User: The target is an HTH cro/C1-type domain-containing protein from bacteria.

Target sequence: MNGAPVHQIDSARRNPLDEQHSMARLVRELRQLTGLTQEKFAARLGVTFPTINRWENDRAKPSPLALEKIESLLRSLGDKGEALHKAYFEKEA

Starting binder: SIKIERREVEVDGEKITVFFVIDPELKREEVLKLTKEELELRRKLAEKNGLPEENVVVAISGPGFRLEEMTEEDIKDFAKNKLEDYPRFMKELQ

A model of the two together, with the target as the first chain:
């Protein structure tokens, strides 16, 4: 049951026990996999870098459209992104 | 037409100076290419302003960036993240 990525990722309310799956962590880990600064990562995603900065520091959540771009970038990384994609975009029941 | 804005923030007890270099003609794909230029500008701005380079952060941005939309907390967070990134950039140039 792989529903829409957005529906599978709205668990940010799982307070500190959920730190390993937070949206902030997802964005930071993806950026680290790409090796890009926040500015360059933002350019790759078509957003401004203050937006990336806020996502990484838990001051904002990516919109559903932004999550689609994030998932697409993850998929473009092939095997390197597979574990991260599984952790954040595949529901574990 | 290139504009340089300066902000100071405190990160972990250190005063960090952030220079926002805003080029309204800079295209998104050109941002991806600026690593050497950014590091050189960081060094030059630190020298020109009598600041330790390790306390200087530079952001080069195109026309989509609006500094007035960043809060002080945004700037602190950005400065901290950027300082953590610089060792990796310097390694890339070797």
């Amino acid at each position: 049951m792989n529903g829409a990525p957005v529906h599978q990722i709205d668990s940010a309310r799982r307070n500190p026990l959920d730190e390993q799956h937070s949206m902030a962590r997802l964005v930071r880990e993806l950026r680290q996999l790409t090796g890009l600064t926040q500015e360059k990562f933002a350019a790759r995603l078509g957003v401004t870098f203050p937006t990336i900065n806020r996502w990484e520091n838990d001051r904002a959540k990516p919109s559903p459209l932004a999550l689609e771009k994030i998932e697409s970038l993850l998929r473009s990384l092939g095997d390197k992104g597979e574990a991260l994609h599984k952790a954040y975009f595949e529901k574990e029941a | 037409s290139i504009k340089i804005e300066r902000r100071e923030v405190e990160v972990d007890g250190e005063k960090i100076t952030v220079f926002f270099v805003i080029d309204p003609e800079l295209k998104r794909e050109e941002v991806l290419k600026l690593t050497k230029e950014e590091l050189e500008l960081r060094r030059k701005l630190a020298e020109k302003n009598g600041l330790p380079e390790e306390n200087v952060v530079v952001a080069i941005s195109g026309p989509g960036f609006r500094l007035e939309e960043m809060t002080e907390e945004d700037i602190k967070d950005f400065a901290k993240n950027k300082l953590e990134d610089y060792p990796r950039f310097m390694k890339e140039l070797q």

All structures and outcomes here are computed predictions about the interface, not measurements.

Does putting aspartate in place of the binder's Thr35 and valine in place of Asp74 affect binding at all?

Reply: Yes, it is predicted to weaken it, so the start remains the current lead. Thr35 normally hydrogen-bonds to target Lys40, while Asp74 makes a salt bridge with target Arg54 and a backbone hydrogen bond with Asn53. Valine cannot form that bridge, but the variant has no reliable placement, and either mutation could be responsible.

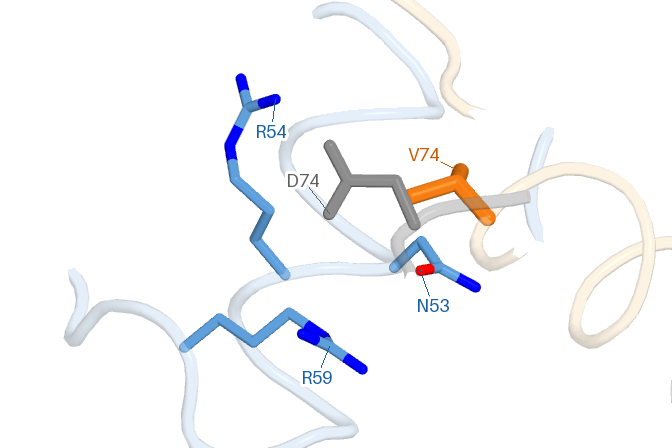
Valine in place of Asp74 near target Asn53, Arg54 and Arg59, with the old side chain gray, the new one orange and target residues blue. These views use one predicted model apiece and draw its polar contacts as dashes; only those that persist from model to model count as bonds in the text.

User: With aspartate in place of Glu73, is the binder stronger or weaker than the current lead?

Reply: Neither; predicted binding is equivalent, and the lead stands. Glu73 rests against target Arg59 and forms a salt bridge, whereas the shorter aspartate hardly reaches it. Binder Ser61 gains contact with target Phe49, which may compensate.

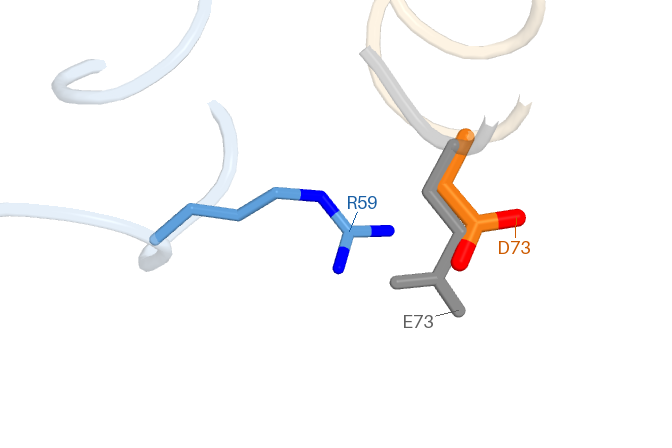
Aspartate in place of Glu73, beside target Arg59.

User: Claim: serine in place of Leu32 with leucine in place of Met70 improves binding. Agree or disagree?

Reply: Disagree; it is predicted to bind worse. In the lead, Leu32 lies against target Lys40, and Met70 against target Phe49 and Pro50. Disturbed nonpolar packing is a plausible cause, though the variant's position is too uncertain to tell.

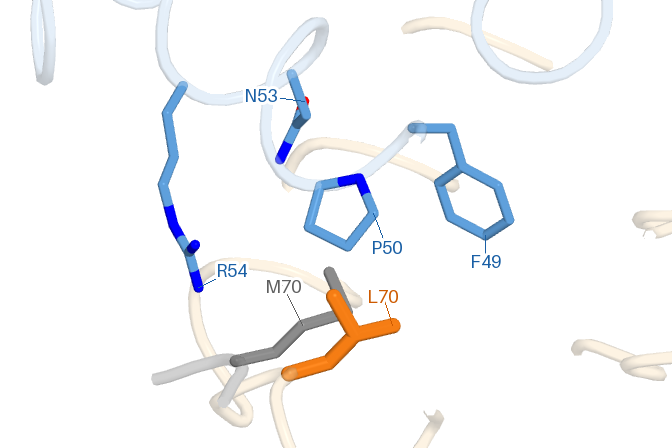
Leucine in place of Met70, near target Phe49 and Pro50.

User: Is tyrosine in place of Asp74 with threonine in place of Arg88 better, worse or the same?

Reply: Worse, by prediction, with no dependable bound structure. Replacing Arg88 removes a positive charge near target Arg31, but any relief may be outweighed by losing Asp74's salt bridge to target Arg54.

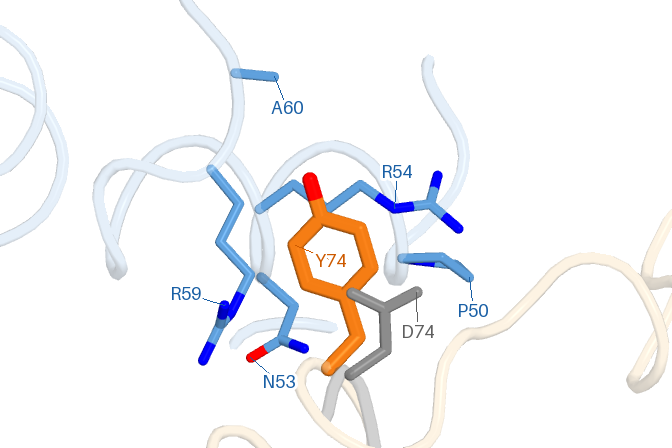
Tyrosine in place of Asp74, overlaid on the earlier pose near target Asn53, Arg54 and Arg59.

User: Does leucine in place of Val31 do anything to binding?

Reply: Yes, it strengthens predicted binding, and this variant becomes the current lead. Valine sits against target Lys40 and Ala43, while leucine only grazes them, and binder Arg28 loses its hydrogen bond to the target's Ala43 backbone. These contacts do not explain the gain.

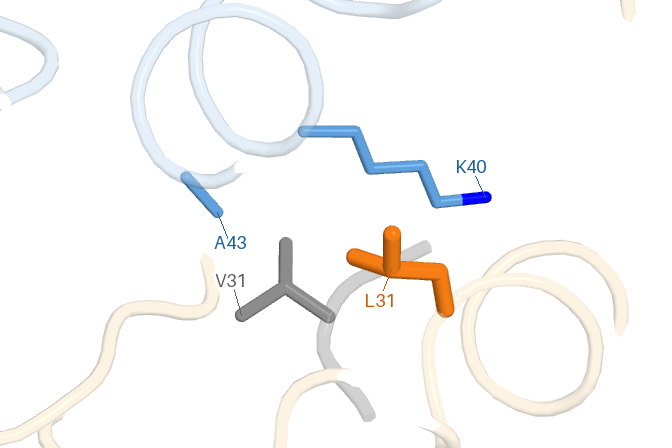
Leucine in place of Val31 near target Lys40 and Ala43, with the old binder overlaid on the new pose.

User: Which describes glutamine in place of Met70: a stronger binder or a weaker one?

Reply: A weaker one, as modelled, so methionine stays. It touches both Phe49 and Pro50 on the target, while glutamine keeps only Pro50. Binder Phe20 also loses contact with Phe49. A polar amide probably suits this nonpolar patch less well.

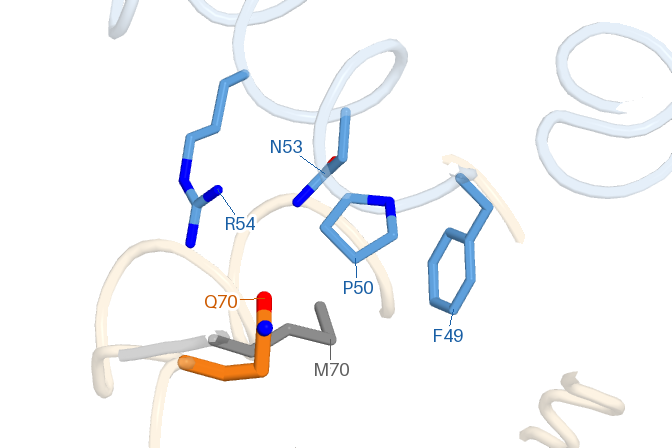
Glutamine in place of Met70, near target Phe49 and Pro50.

User: Claim: asparagine in place of binder Arg28 with arginine in place of Lys82 beats the current lead. Agree or disagree?

Reply: Agree; it is predicted to bind far better, and both mutations carry forward. Asn28 settles against target Ala43, which the arginine only brushes. Arg82 keeps lysine's contact with target Thr37 and salt bridge with Glu39.

Elsewhere, binder Glu38 gains a salt bridge with target Lys40, and binder Ile60 a backbone hydrogen bond with target Glu39. Binder Arg88 now meets target Gln32 and escapes the like charge of Arg31. Binder Thr35 loses its hydrogen bond to Lys40, and binder Phe78 its contact with Glu39. Better charge pairing may explain the gain, but neither mutation can be credited alone.

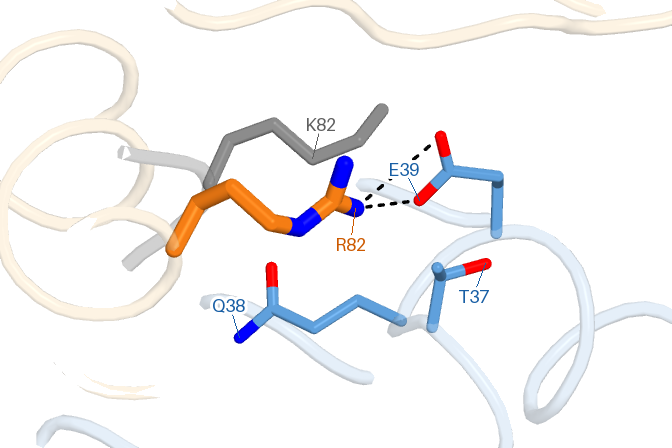
Arginine in place of Lys82, near target Thr37, Gln38 and Glu39.

User: Is tyrosine in place of both Thr35 and Asp74 better, worse or the same?

Reply: Far worse in the predictions, with no trustworthy placement. The lead's Thr35 only skims target Lys40, while Asp74 pairs with target Arg54. The lost charge or the bulk of two rings could be responsible.

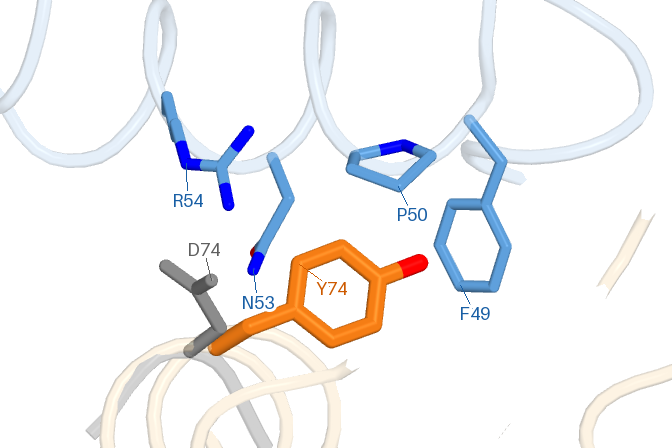
Tyrosine in place of Asp74, overlaid on the earlier pose near target Phe49, Pro50, Asn53 and Arg54.

User: Does tyrosine in place of Glu69 with serine in place of Asp77 change binding?

Reply: Yes, it weakens computed binding, so neither is kept. Loop position 69 retains its backbone hydrogen bond with target Arg54. Ser77 still touches target Asn57, but trades aspartate's salt bridge with Arg59 for a hydrogen bond to Asn53. Although binder Asp74 picks up a bridge to Arg59, removing two acids beside these target arginines is probably unfavorable.

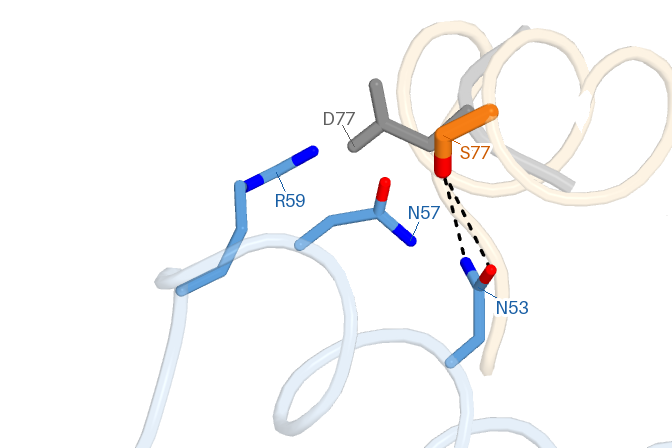
Serine in place of Asp77, near target Asn53, Asn57 and Arg59.

User: Is the variant with glycine in place of Thr35 and aspartate in place of Glu38 stronger or weaker?

Reply: Stronger, as predicted, and it becomes the current lead. Position 35 has little contact with target Lys40 either way. Asp38 keeps the salt bridge to Lys40 but no longer sits near target Glu39, so the shorter acid may preserve attraction with less repulsion. Binder Asn81 gains a hydrogen bond to target Gln38, while binder Met70 loses contact with target Phe49. The two mutations' contributions cannot be separated.

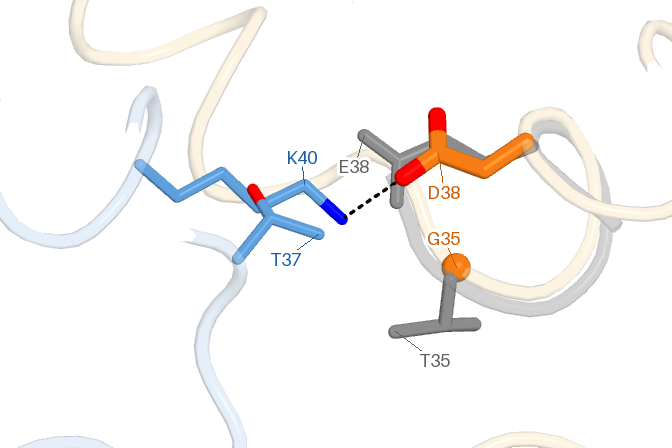
Aspartate in place of Glu38 and glycine in place of Thr35, near target Thr37 and Lys40.

User: Claim: phenylalanine in place of Leu32 with serine in place of Asp85 makes a better binder. Agree or disagree?

Reply: Disagree; it is expected to bind far worse and cannot be placed with confidence. The lead's Leu32 nestles against target Lys40, Ala43 and Arg44, and its Asp85 pairs with target Arg31. The ring may fit poorly, and serine cannot supply the salt bridge.

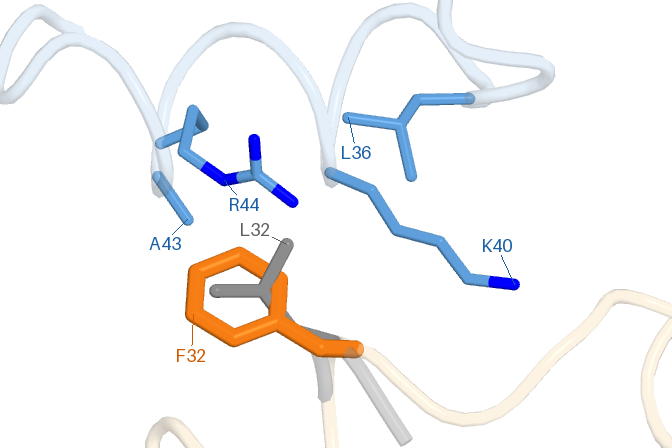
Phenylalanine in place of Leu32, overlaid on the earlier pose near target Lys40, Ala43 and Arg44.

User: Is arginine in place of Phe78 better, worse or the same?

Reply: Far worse, as modelled. Phe78 lies against target Phe49 and makes a backbone hydrogen bond with Asn53. A long, positively charged side chain may be unwelcome here, though no reliable structure shows its contacts.

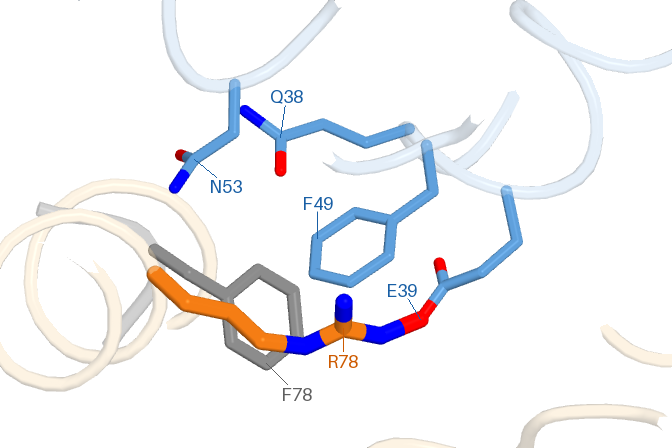
Arginine in place of Phe78, near target Gln38, Glu39, Phe49 and Asn53.

User: Does asparagine in place of both Ala59 and Phe78 do anything to binding?

Reply: Not really; the prediction is neutral, and the lead is unchanged. Both positions still touch target Phe49. Asn78 lacks the backbone hydrogen bond with target Asn53 but bonds to Gln38, and binder Asp74 loses its packing against target Arg54. The new bond may offset the losses, so a ring at 78 seems dispensable, at least alongside Asn59.

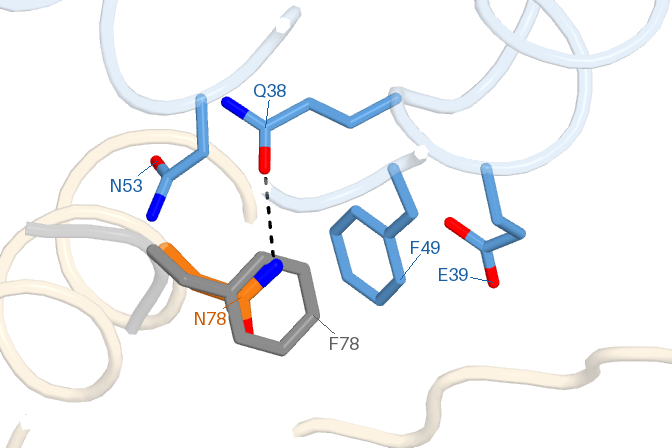
Asparagine in place of Phe78, near target Gln38, Glu39, Phe49 and Asn53.

User: Does aspartate in place of Glu84 give a stronger binder or a weaker one?

Reply: Neither; computed binding is equivalent, so Glu84 stays. Both acids form a salt bridge with target Arg28, suggesting that length matters little here. Binder Asn81 loses its hydrogen bond to target Gln38 without evident cost.

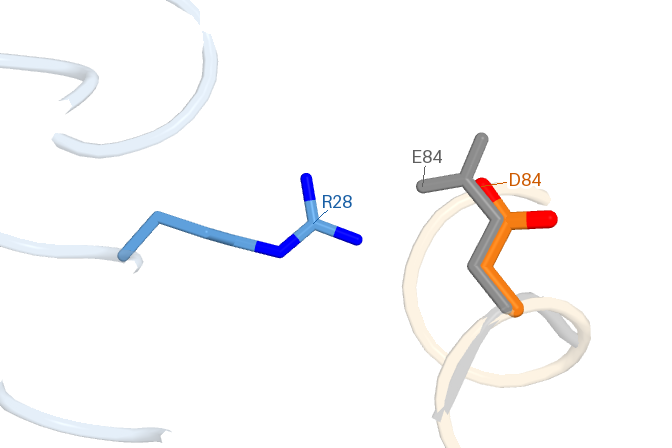
Aspartate in place of Glu84, beside target Arg28.

User: Claim: serine in place of Leu32 with lysine in place of Arg82 improves on the current lead. Agree or disagree?

Reply: Disagree; predicted binding is far worse. Leucine's packing against target Lys40, Ala43 and Arg44 gives way to glancing contacts with Leu36, Lys40 and Ala43. Lys82 keeps arginine's contacts with target Thr37 and Glu39.

Binder Asp38 loses its bridge to Lys40 and sits near the like-charged Glu39, and binder Asn81 loses its bond to target Gln38. Binder Leu31 shifts from Lys40 to Ala43, and Met70 regains target Phe49. Leu32 may hold this region in place, but the mutation at 82 could also contribute.

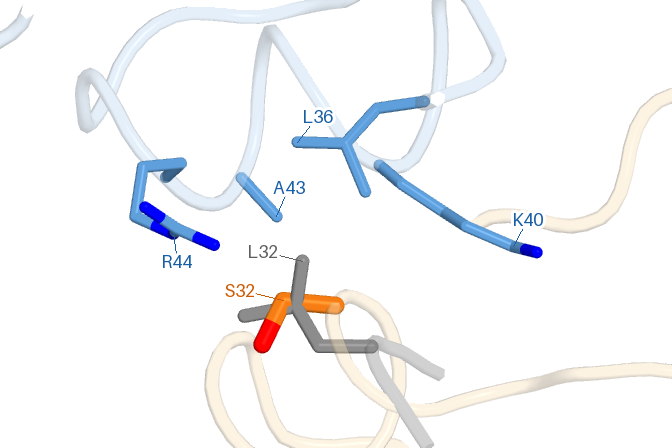
Serine in place of Leu32, near target Leu36, Lys40, Ala43 and Arg44.

User: Is tyrosine in place of Phe20 with threonine in place of Asp74 better, worse or the same?

Reply: Worse, by prediction. Either ring at strand position 20 touches target Phe49. Thr74 keeps the backbone hydrogen bond with target Asn53 but loses the packing and salt bridge with Arg54. That loss is the likelier cause, though the added hydroxyl at 20 is not ruled out.

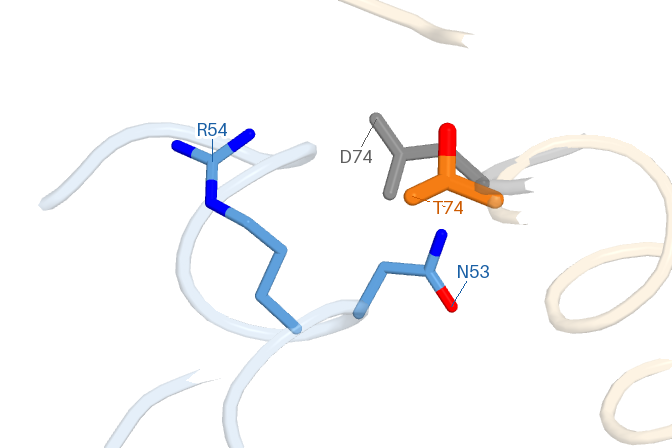
Threonine in place of Asp74, near target Asn53 and Arg54.

User: Which design is best overall?

Reply: The lead carrying Asn28, Leu31, Gly35, Asp38 and Arg82. It is predicted to bind far better than the start, with a confidently modelled interface.

Final sequence: SIKIERREVEVDGEKITVFFVIDPELKNEELLKLGKEDLELRRKLAEKNGLPEENVVVAISGPGFRLEEMTEEDIKDFAKNRLEDYPRFMKELQ

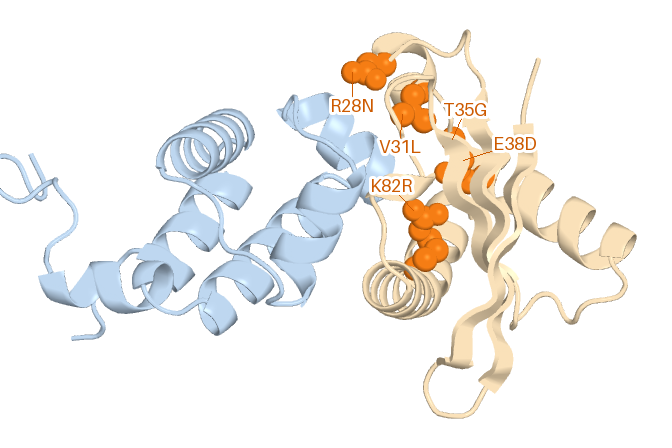
The final complex, with the target pale blue, the binder pale orange and side chains that differ from the start as orange spheres.

User: What does this target want from a binder?

Reply: The predictions favor acids along the binder's third helix, facing the target's arginines: Asp74 to Arg54, Asp77 to Arg59, Glu84 to Arg28 and Asp85 to Arg31. Every variant replacing Asp74 fares worse, although each carries a second mutation. Positions 73 and 84 accept either acid.

They also favor nonpolar cover over target Phe49 and Pro50, supplied by binder Phe20, Ala59, Phe65, Met70 and Phe78. Asparagines at 59 and 78 are tolerated together, but glutamine at 70 and arginine at 78 are best avoided.

Around target Glu39, Lys40 and Ala43, the favored binder has Asn28, leucines at 31 and 32, and Gly35, with Asp38 pairing with Lys40 and Arg82 with Glu39. Paired mutations suggest avoiding a small polar residue or a bulky ring at 32, and keeping the acid at 38 clear of target Glu39.